# A minibinder on the β-sheet of a DUF4304 protein

The surface covered by this binder was mostly β-sheet, bordered by loops and a few helical residues, with a mixture of nonpolar, polar and charged side chains. It belonged to the target, a bacterial DUF4304 domain-containing protein, and the binder was an 83-residue miniprotein. All structures and effects on binding described here were computed, not measured.

Target sequence: MTKYAASTEVSSSRSRDEIERTLQRYGADQFMYGWQEADAVIGFRMADRQVRFIVPLPARDDKQFTTYESRGKLWRREDHVALKHYEQAVRQKWRALALVIKAKLEAVEAGISEFESEFLANIVLPGTNGQTAGDWLRPQVAEAYRIGTMPTLLPMLPAPEKKS

Starting binder sequence: LGTRVHIPVSMPLGLAIEVSADPDTTVEEFVEKIRDAFREAVRRKGVISDKLDEILFEAAYFILNILNLKLSEKSIKKVLFGQ

In silico complex, binder last:
Amino acid sequence: MTKYAASTEVSSSRSRDEIERTLQRYGADQFMYGWQEADAVIGFRMADRQVRFIVPLPARDDKQFTTYESRGKLWRREDHVALKHYEQAVRQKWRALALVIKAKLEAVEAGISEFESEFLANIVLPGTNGQTAGDWLRPQVAEAYRIGTMPTLLPMLPAPEKKS
Amino acid sequence: LGTRVHIPVSMPLGLAIEVSADPDTTVEEFVEKIRDAFREAVRRKGVISDKLDEILFEAAYFILNILNLKLSEKSIKKVLFGQ
């Protein structure tokens, strides 16, 4: 049996392993990844901050995987072939994330940027049930560009168990 | 949970767990799975430390926080430690 088939099925796992090794090298003390709905999630703790990346995945049944164009016509792929194209797209997303995280950490190590500044949009804010600083600020930035001035910033939400 | 979850988690003292849950798993049941996986990892690796309860709590809190799953610290401690 050839080794090539087994290595193909492991390559997105390899990108996740590379992310974990890189994070451990730079001092992360917790790391996880998972799936929620149609998104992949990765989280780690480093420098007393929790950081979360959400990786939007393409739909399993997206036409980019279930069809192909040949001789000016659109053809349907067999399900197992479509699955392989989907898996390749997912692997590409994980490889891209691994490169981003590594580049950011190298910039921090080189003194080009500070950790908190480099990961700010993805830092999970305490007491917000998983809201990131980016989640909190993005609507306000969009509004500021629409009206040409900074809007009144919304306060962060209180802890859920304190709502009445 | 509302979704399928599969997570490997790396933790201090060289501990690692892997937890999976179906969409109909409650958050409390998911924390029980974390506890059970952690205790098995500790037993299997033979780790002896007075920080194991702290590590377990921090891991459960971290996992829930990253996954945006709601459970108070009081409830987490009740599930993990029977209080």
């Amino acid at each position: 049996m050839t080794k090539y088939a087994a290595s193909t099925e492991v390559s997105s796992s390899r990108s996740r392993d590379e992310i974990e090794r890189t994070l451990q090298r730079y001092g992360a003390d917790q790391f996880m990844y998972g799936w929620q709905e149609a998104d992949a999630v990765i989280g780690f703790r480093m420098a007393d901050r929790q950081v979360r990346f959400i990786v939007p995945l393409p739909a399993r049944d997206d036409k980019q995987f279930t069809t192909y164009e040949s001789r000016g016509k659109l053809w349907r792929r067999e399900d197992h072939v479509a699955l392989k194209h989907y898996e390749q797209a997912v692997r590409q997303k994980w490889r891209a994330l691994a490169l981003v995280i590594k580049a950011k950490l190298e910039a921090v190590e080189a003194g080009i940027s500070e950790f908190e500044s480099e990961f700010l949009a993805n830092i999970v804010l305490p007491g917000t049930n998983g809201q990131t600083a980016g989640d909190w600020l993005r609507p306000q930035v969009a509004e500021a560009y629409r009206i040409g001035t900074m809007p009144t910033l919304l306060p962060m939400l209180p802890a859920p168990e304190k709502k009445s | 949970l509302g979704t399928r979850v599969h997570i490997p988690v790396s933790m201090p003292l060289g501990l690692a767990i892997e937890v999976s849950a179906d969409p109909d798993t409650t958050v409390e049941e998911f924390v029980e799975k974390i506890r059970d996986a952690f205790r098995e990892a500790v037993r299997r690796k033979g780790v002896i430390s007075d920080k194991l309860d702290e590590i377990l709590f921090e891991a459960a809190y971290f996992i829930l926080n990253i996954l945006n799953l709601k459970l108070s610290e009081k409830s987490i401690k009740k599930v993990l430690f029977g209080q």

Each variant was built on the best design so far, the parent sequence, and compared with it. All mutations were in the binder.

## Helix 2 and the binder's loops

The first variant combined two loop mutations, M11E and K70R, and predicted binding was stronger. The starting design could not be placed reliably on the target, but this one could. R70 rested against target N129, while E11 found no lasting partner. Replacing an exposed methionine with glutamate may have helped, as may the arginine contact, but their effects could not be separated. This became the parent sequence.

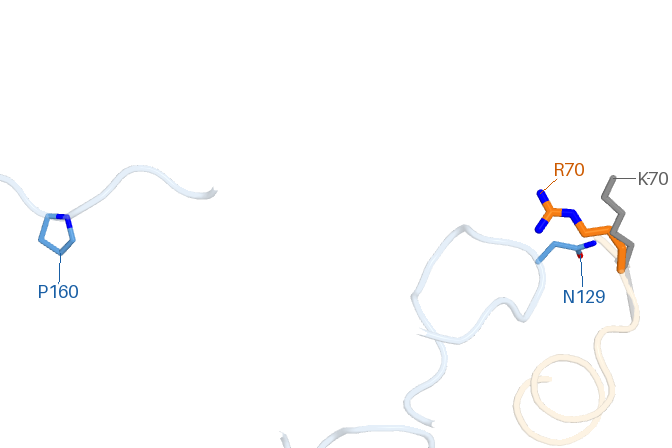
K70R is shown with target N129 and P160, with the old side chain in gray, the new one in orange and target residues in blue. Dashes in these pictures mark polar contacts in a single prediction; the text counts only contacts that most of the models share.

E11K with L67E was computed to be unfavorable, and neither was kept. In the parent sequence, L67 of helix 2 lay against target M32, Q36 and V41, its backbone hydrogen-bonded to that glutamine. The variant had no dependable placement. A carboxylate beside methionine and valine was a plausible cause, although the charge reversal at position 11 could have contributed.

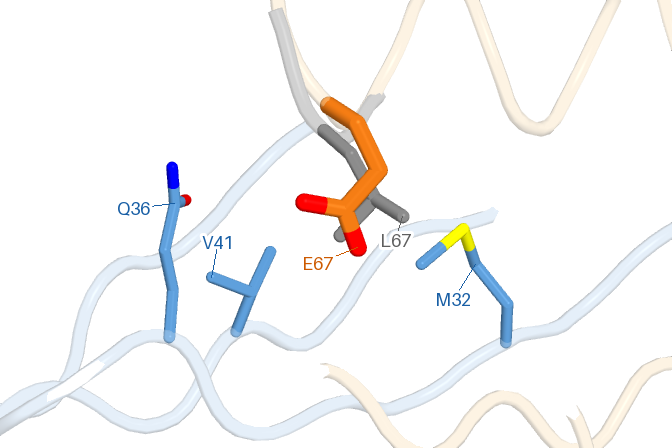
L67E is shown beside target M32, Q36 and V41.

With F62P and I66Y, both in helix 2, the modelled interface deteriorated sharply. F62 had covered target Q30, F31, M32, G43, F44 and Q50, and I66 had sat alongside, on target M32, G43 and R52. The variant no longer docked convincingly and was dropped. Proline removes both the aromatic ring and a backbone NH that a helix needs, while tyrosine may have been too large for the isoleucine's space.

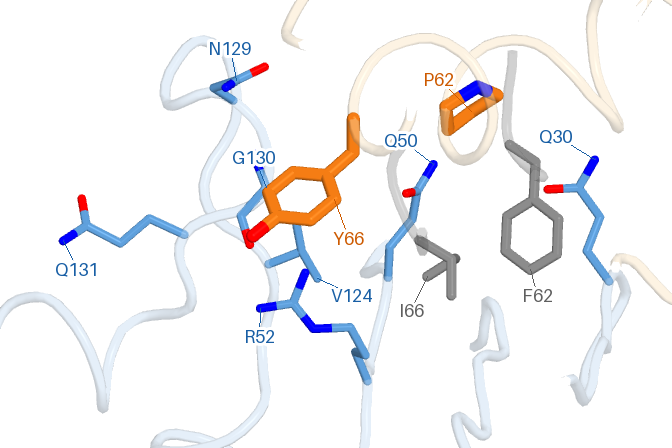
F62P and I66Y are laid onto the earlier design's pose, near target Q30, Q50, R52 and G130.

G2M in strand 1, paired with N68L in the loop after helix 2, was predicted to weaken binding. G2 had only grazed target W35, and N68 had leaned on target G130. These modest contacts did not readily explain why the binder's placement became uncertain. The parent sequence stayed as it was.

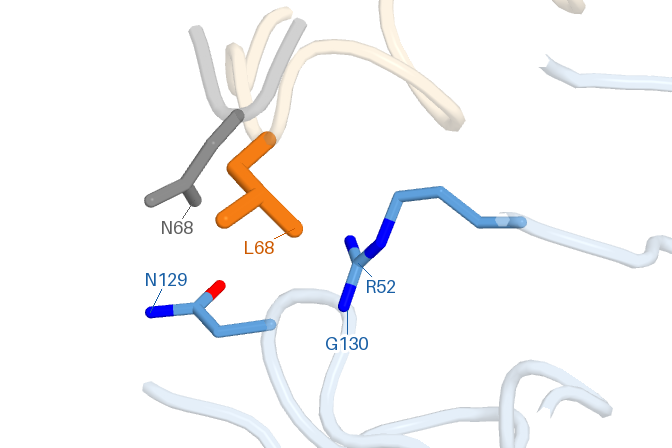
N68L is shown with target R52, N129 and G130.

Next came I66W with R70Q, for which predicted binding was much weaker. The parent's I66 lay over target G43 and hydrogen-bonded through its backbone to target R52, while R70 touched target N129. The variant lacked a reliable binding mode and was discarded. Both aromatic replacements of I66 had now accompanied large losses, suggesting limited room, though neither was tested alone.

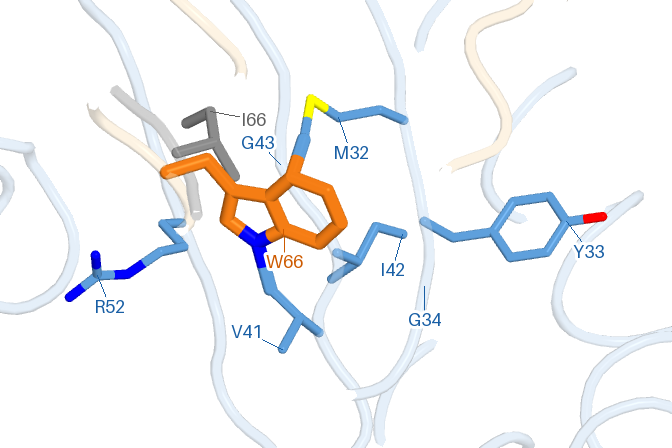
I66W is shown among target M32, V41, G43 and R52.

N68K together with R70P was expected to help, and both were carried forward. K68 kept the contact with target G130 and also reached target R52, whereas P70 only brushed target N129. Binder N65 gained a hydrogen bond to the backbone of target G130. The lysine brought like charges close together, so added packing, or a loop stiffened by proline, presumably outweighed any repulsion.

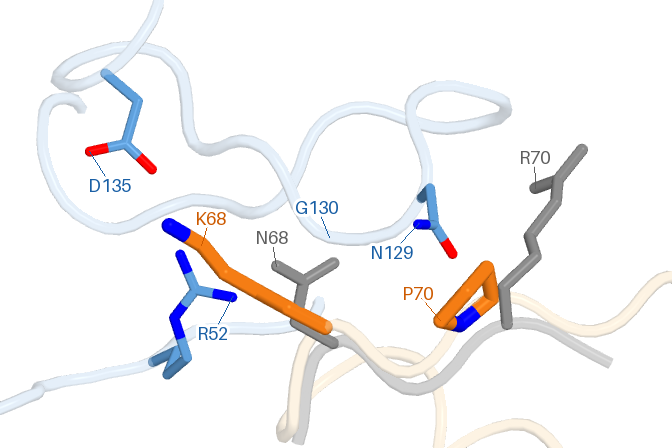
N68K and R70P are shown near target R52, N129, G130 and D135.

## Strand 1 and the face of the target sheet

The modelled interface improved with the pair described here in two places at once.

P8H in strand 1 and E58D in helix 2 were computed to be favorable and entered the parent sequence. P8 had skimmed target F31 and M32, whereas H8 lay against target Y33 and paired with it backbone to backbone. Binder R4 and H6 gained similar bonds to target E37 and W35, respectively, and binder V9 settled onto target M32. Removing proline restored a backbone NH, which probably let strand 1 extend the target's sheet. D58 also made a backbone hydrogen bond to target Q30, which E58 had scarcely reached, so the credit could be shared.

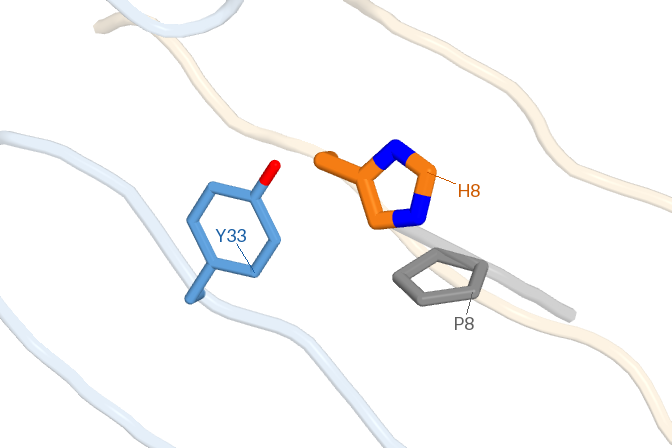
P8H is shown with target Y33, with the old binder laid onto the new pose.

E18D in strand 2, combined with F62W, was expected to hurt and was not retained. Neither acid at position 18 engaged the target steadily. W62 covered the same target residues as F62, and binder I63 even gained contact with target M32. The contacts did not explain the loss, though the larger ring may have fitted less comfortably.

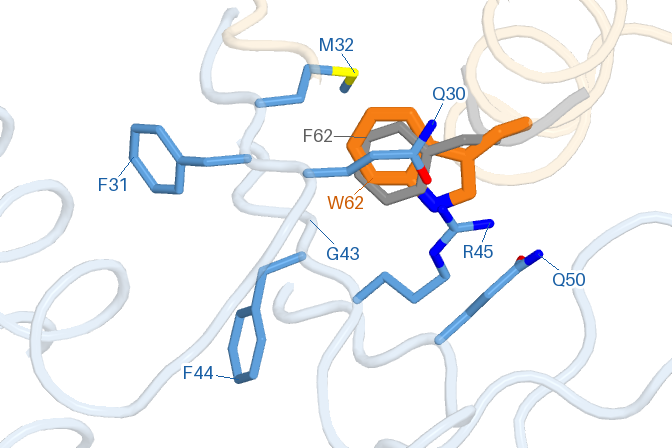
F62W is shown against target Q30, M32, G43, F44 and Q50.

For V9E with E18Q, predicted binding was weaker, leaving the parent sequence unchanged. E9 gave up valine's hydrophobic contact with target M32 and hardly reached target Q30. Binder R4 and H6 lost their backbone pairing, and binder T3 left target E37. Position 18 again made no steady contact, so the likelier cause was a charge that unsettled strand 1.

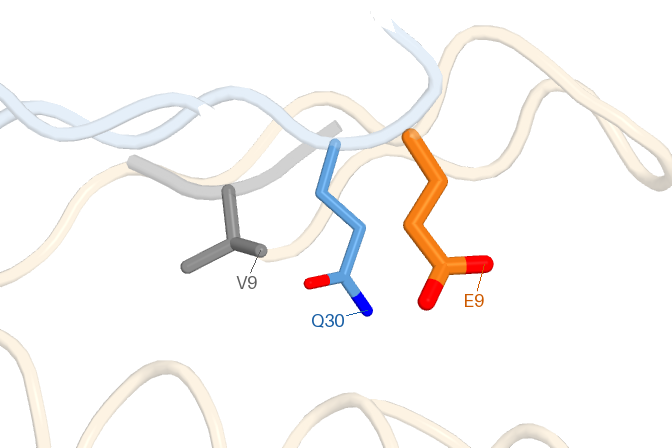
V9E is shown near target Q30, with the old binder laid onto the new pose.

S10T, in the loop after strand 1, and the reversion D58E left predicted binding essentially unchanged. Threonine preserved serine's hydrogen bond to target E20 and its backbone pairing with target F31. E58 kept the backbone bond to target Q30 and added a salt bridge to target R45, while binder E11 gained a hydrogen bond to target Q30. Such polar contacts may only have repaid the cost of displacing water. Neither mutation was adopted.

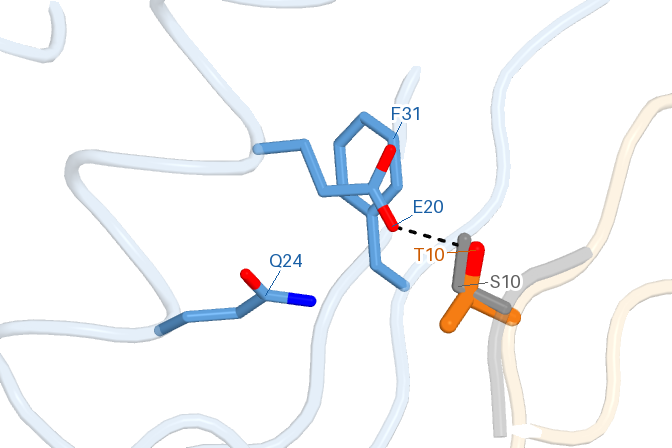
S10T is shown with target E20, Q24 and F31.

When E18N was paired with F62M, the modelled interface deteriorated, and the variant was set aside. N18 had no consistent target partner. M62 touched target Q30 and made a backbone hydrogen bond to target Q50, but lost the ring's packing against target F31, M32, G43 and F44. A flexible chain apparently covered this patch less well than a flat ring.

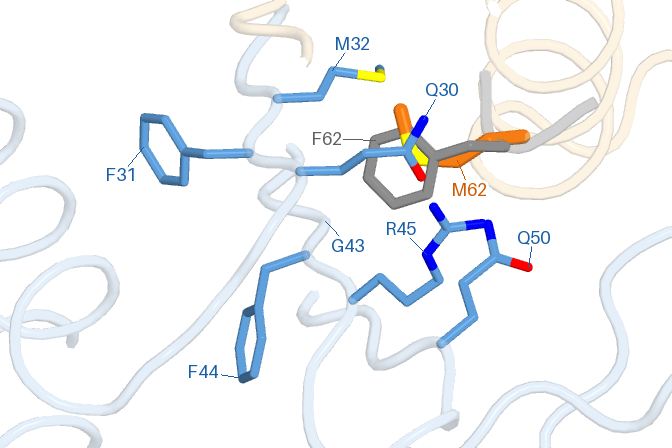
F62M is shown with target Q30, F31, M32, G43, F44 and Q50.

Two mutations in strand 1, I7F and V9L, were predicted to strengthen binding, and both were kept. F7 retained isoleucine's contact with target M32 and added target Q30, while L9 left that methionine and only glanced off target D29 and Q30. The binder also shifted. Its R4 now paired with target W35 instead of E37, its H6 with target Y33 instead of W35, and its V5 met target M32. Binder T3 hydrogen-bonded to the backbone of target W35. The strand had slid by two residues, so the gain may have reflected the new register as much as either side chain.

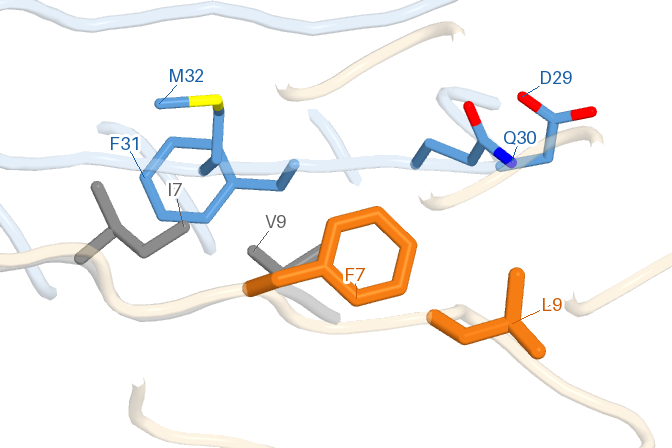
I7F and V9L are shown with target D29, Q30, F31 and M32, with the old binder laid onto the new pose.

## Around target M32 and the flanking loops

F62L with K68G was computed to be unfavorable and went no further. L62 still met target Q30 and Q50 but lost target M32, G43, F44 and R45. G68 made only faint contacts where lysine had lain against target R52 and G130. A new salt bridge from binder D58 to target R45, and contact between binder Y61 and target Q50, apparently did not make up for the lost packing.

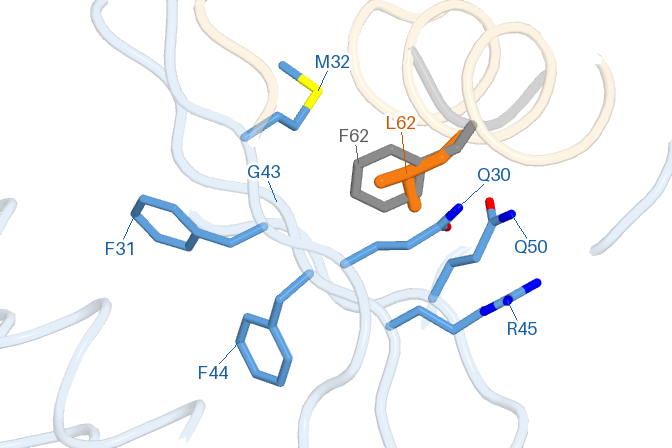
F62L is shown among target Q30, M32, G43, R45 and Q50.

With F62Y and L67Q, predicted binding became far weaker, and the parent sequence stood. Y62 kept much of the ring's packing and hydrogen-bonded to the backbone of target G43 and F44. Q67 still touched target M32 but lost target Q36. Although binder L9 gained contact with target Q30, binder H6, H8 and I63 lost interactions with target Y33, F31 and M32, respectively. Burying polar groups near the methionine probably cost more than the new bonds returned.

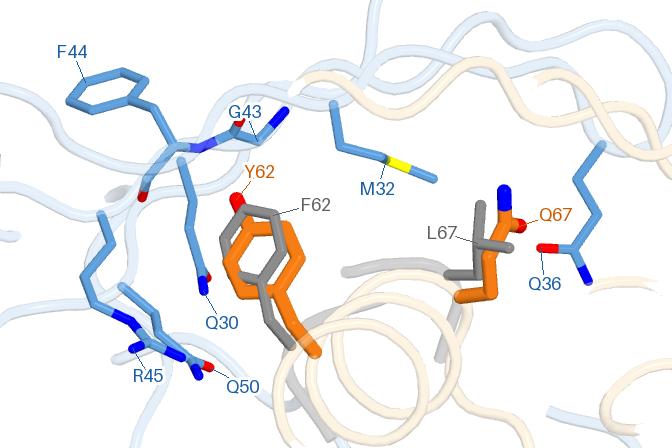
F62Y and L67Q are shown with target M32, Q36, G43 and F44.

S10N with L67N was expected to hurt greatly and was not carried forward. N10 kept serine's backbone pairing with target D29 and hydrogen-bonded to the backbone of target A28. N67 retained its backbone bond to target Q36 but none of leucine's packing, and binder I63 also came away from target M32. Lost hydrophobic cover seemed the likelier cause, consistent with the other polar replacements of L67.

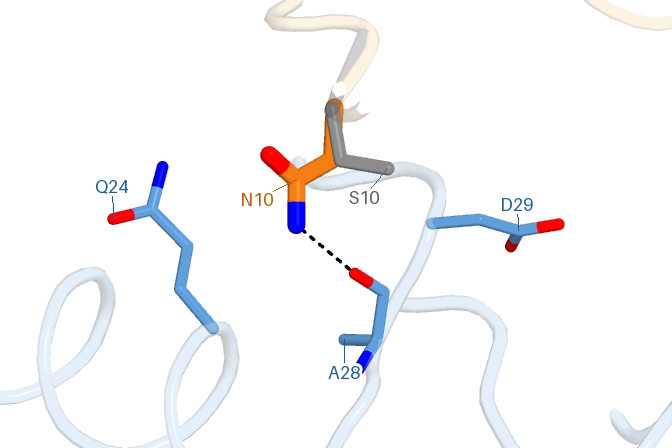
S10N is shown beside target Q24, A28 and D29.

## The interface as a whole

The best design was the variant that introduced I7F and V9L. It also carried P8H, M11E, E58D, N68K and K70P relative to the start. Its predicted binding was far stronger than the starting design's, and its interface was modelled with confidence.

Final binder sequence: LGTRVHFHLSEPLGLAIEVSADPDTTVEEFVEKIRDAFREAVRRKGVISDKLDEILFDAAYFILNILKLPLSEKSIKKVLFGQ

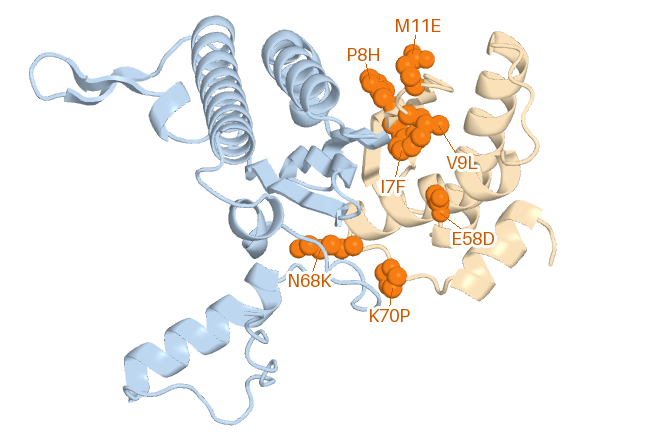
The final complex is shown with the target in pale blue, the binder in pale orange and side chains that differ from the start as orange spheres.

The predictions favored a binder that extended the target's sheet and covered its face. In strand 1 and the following loop, the backbones of R4, H6, H8 and S10 paired with target W35, Y33, F31 and D29. Polar side chains suited positions 4, 6 and 8, reaching target E9 and E20, while nonpolar V5 and F7 met target M32.

In helix 2, the predictions favored a hydrophobic cluster around the same methionine: phenylalanine at 62 and aliphatic side chains at 63, 66 and 67, followed by a lysine at 68 that reached target R52 and G130. They disfavored variants with proline in the pairing strand or the helix, an acid at 9, large aromatics at 66, polar residues at 67, or any tested replacement of F62. Because mutations came in pairs, these preferences remained inferences, but extra hydrogen bonds and salt bridges were repeatedly not enough to improve predicted binding.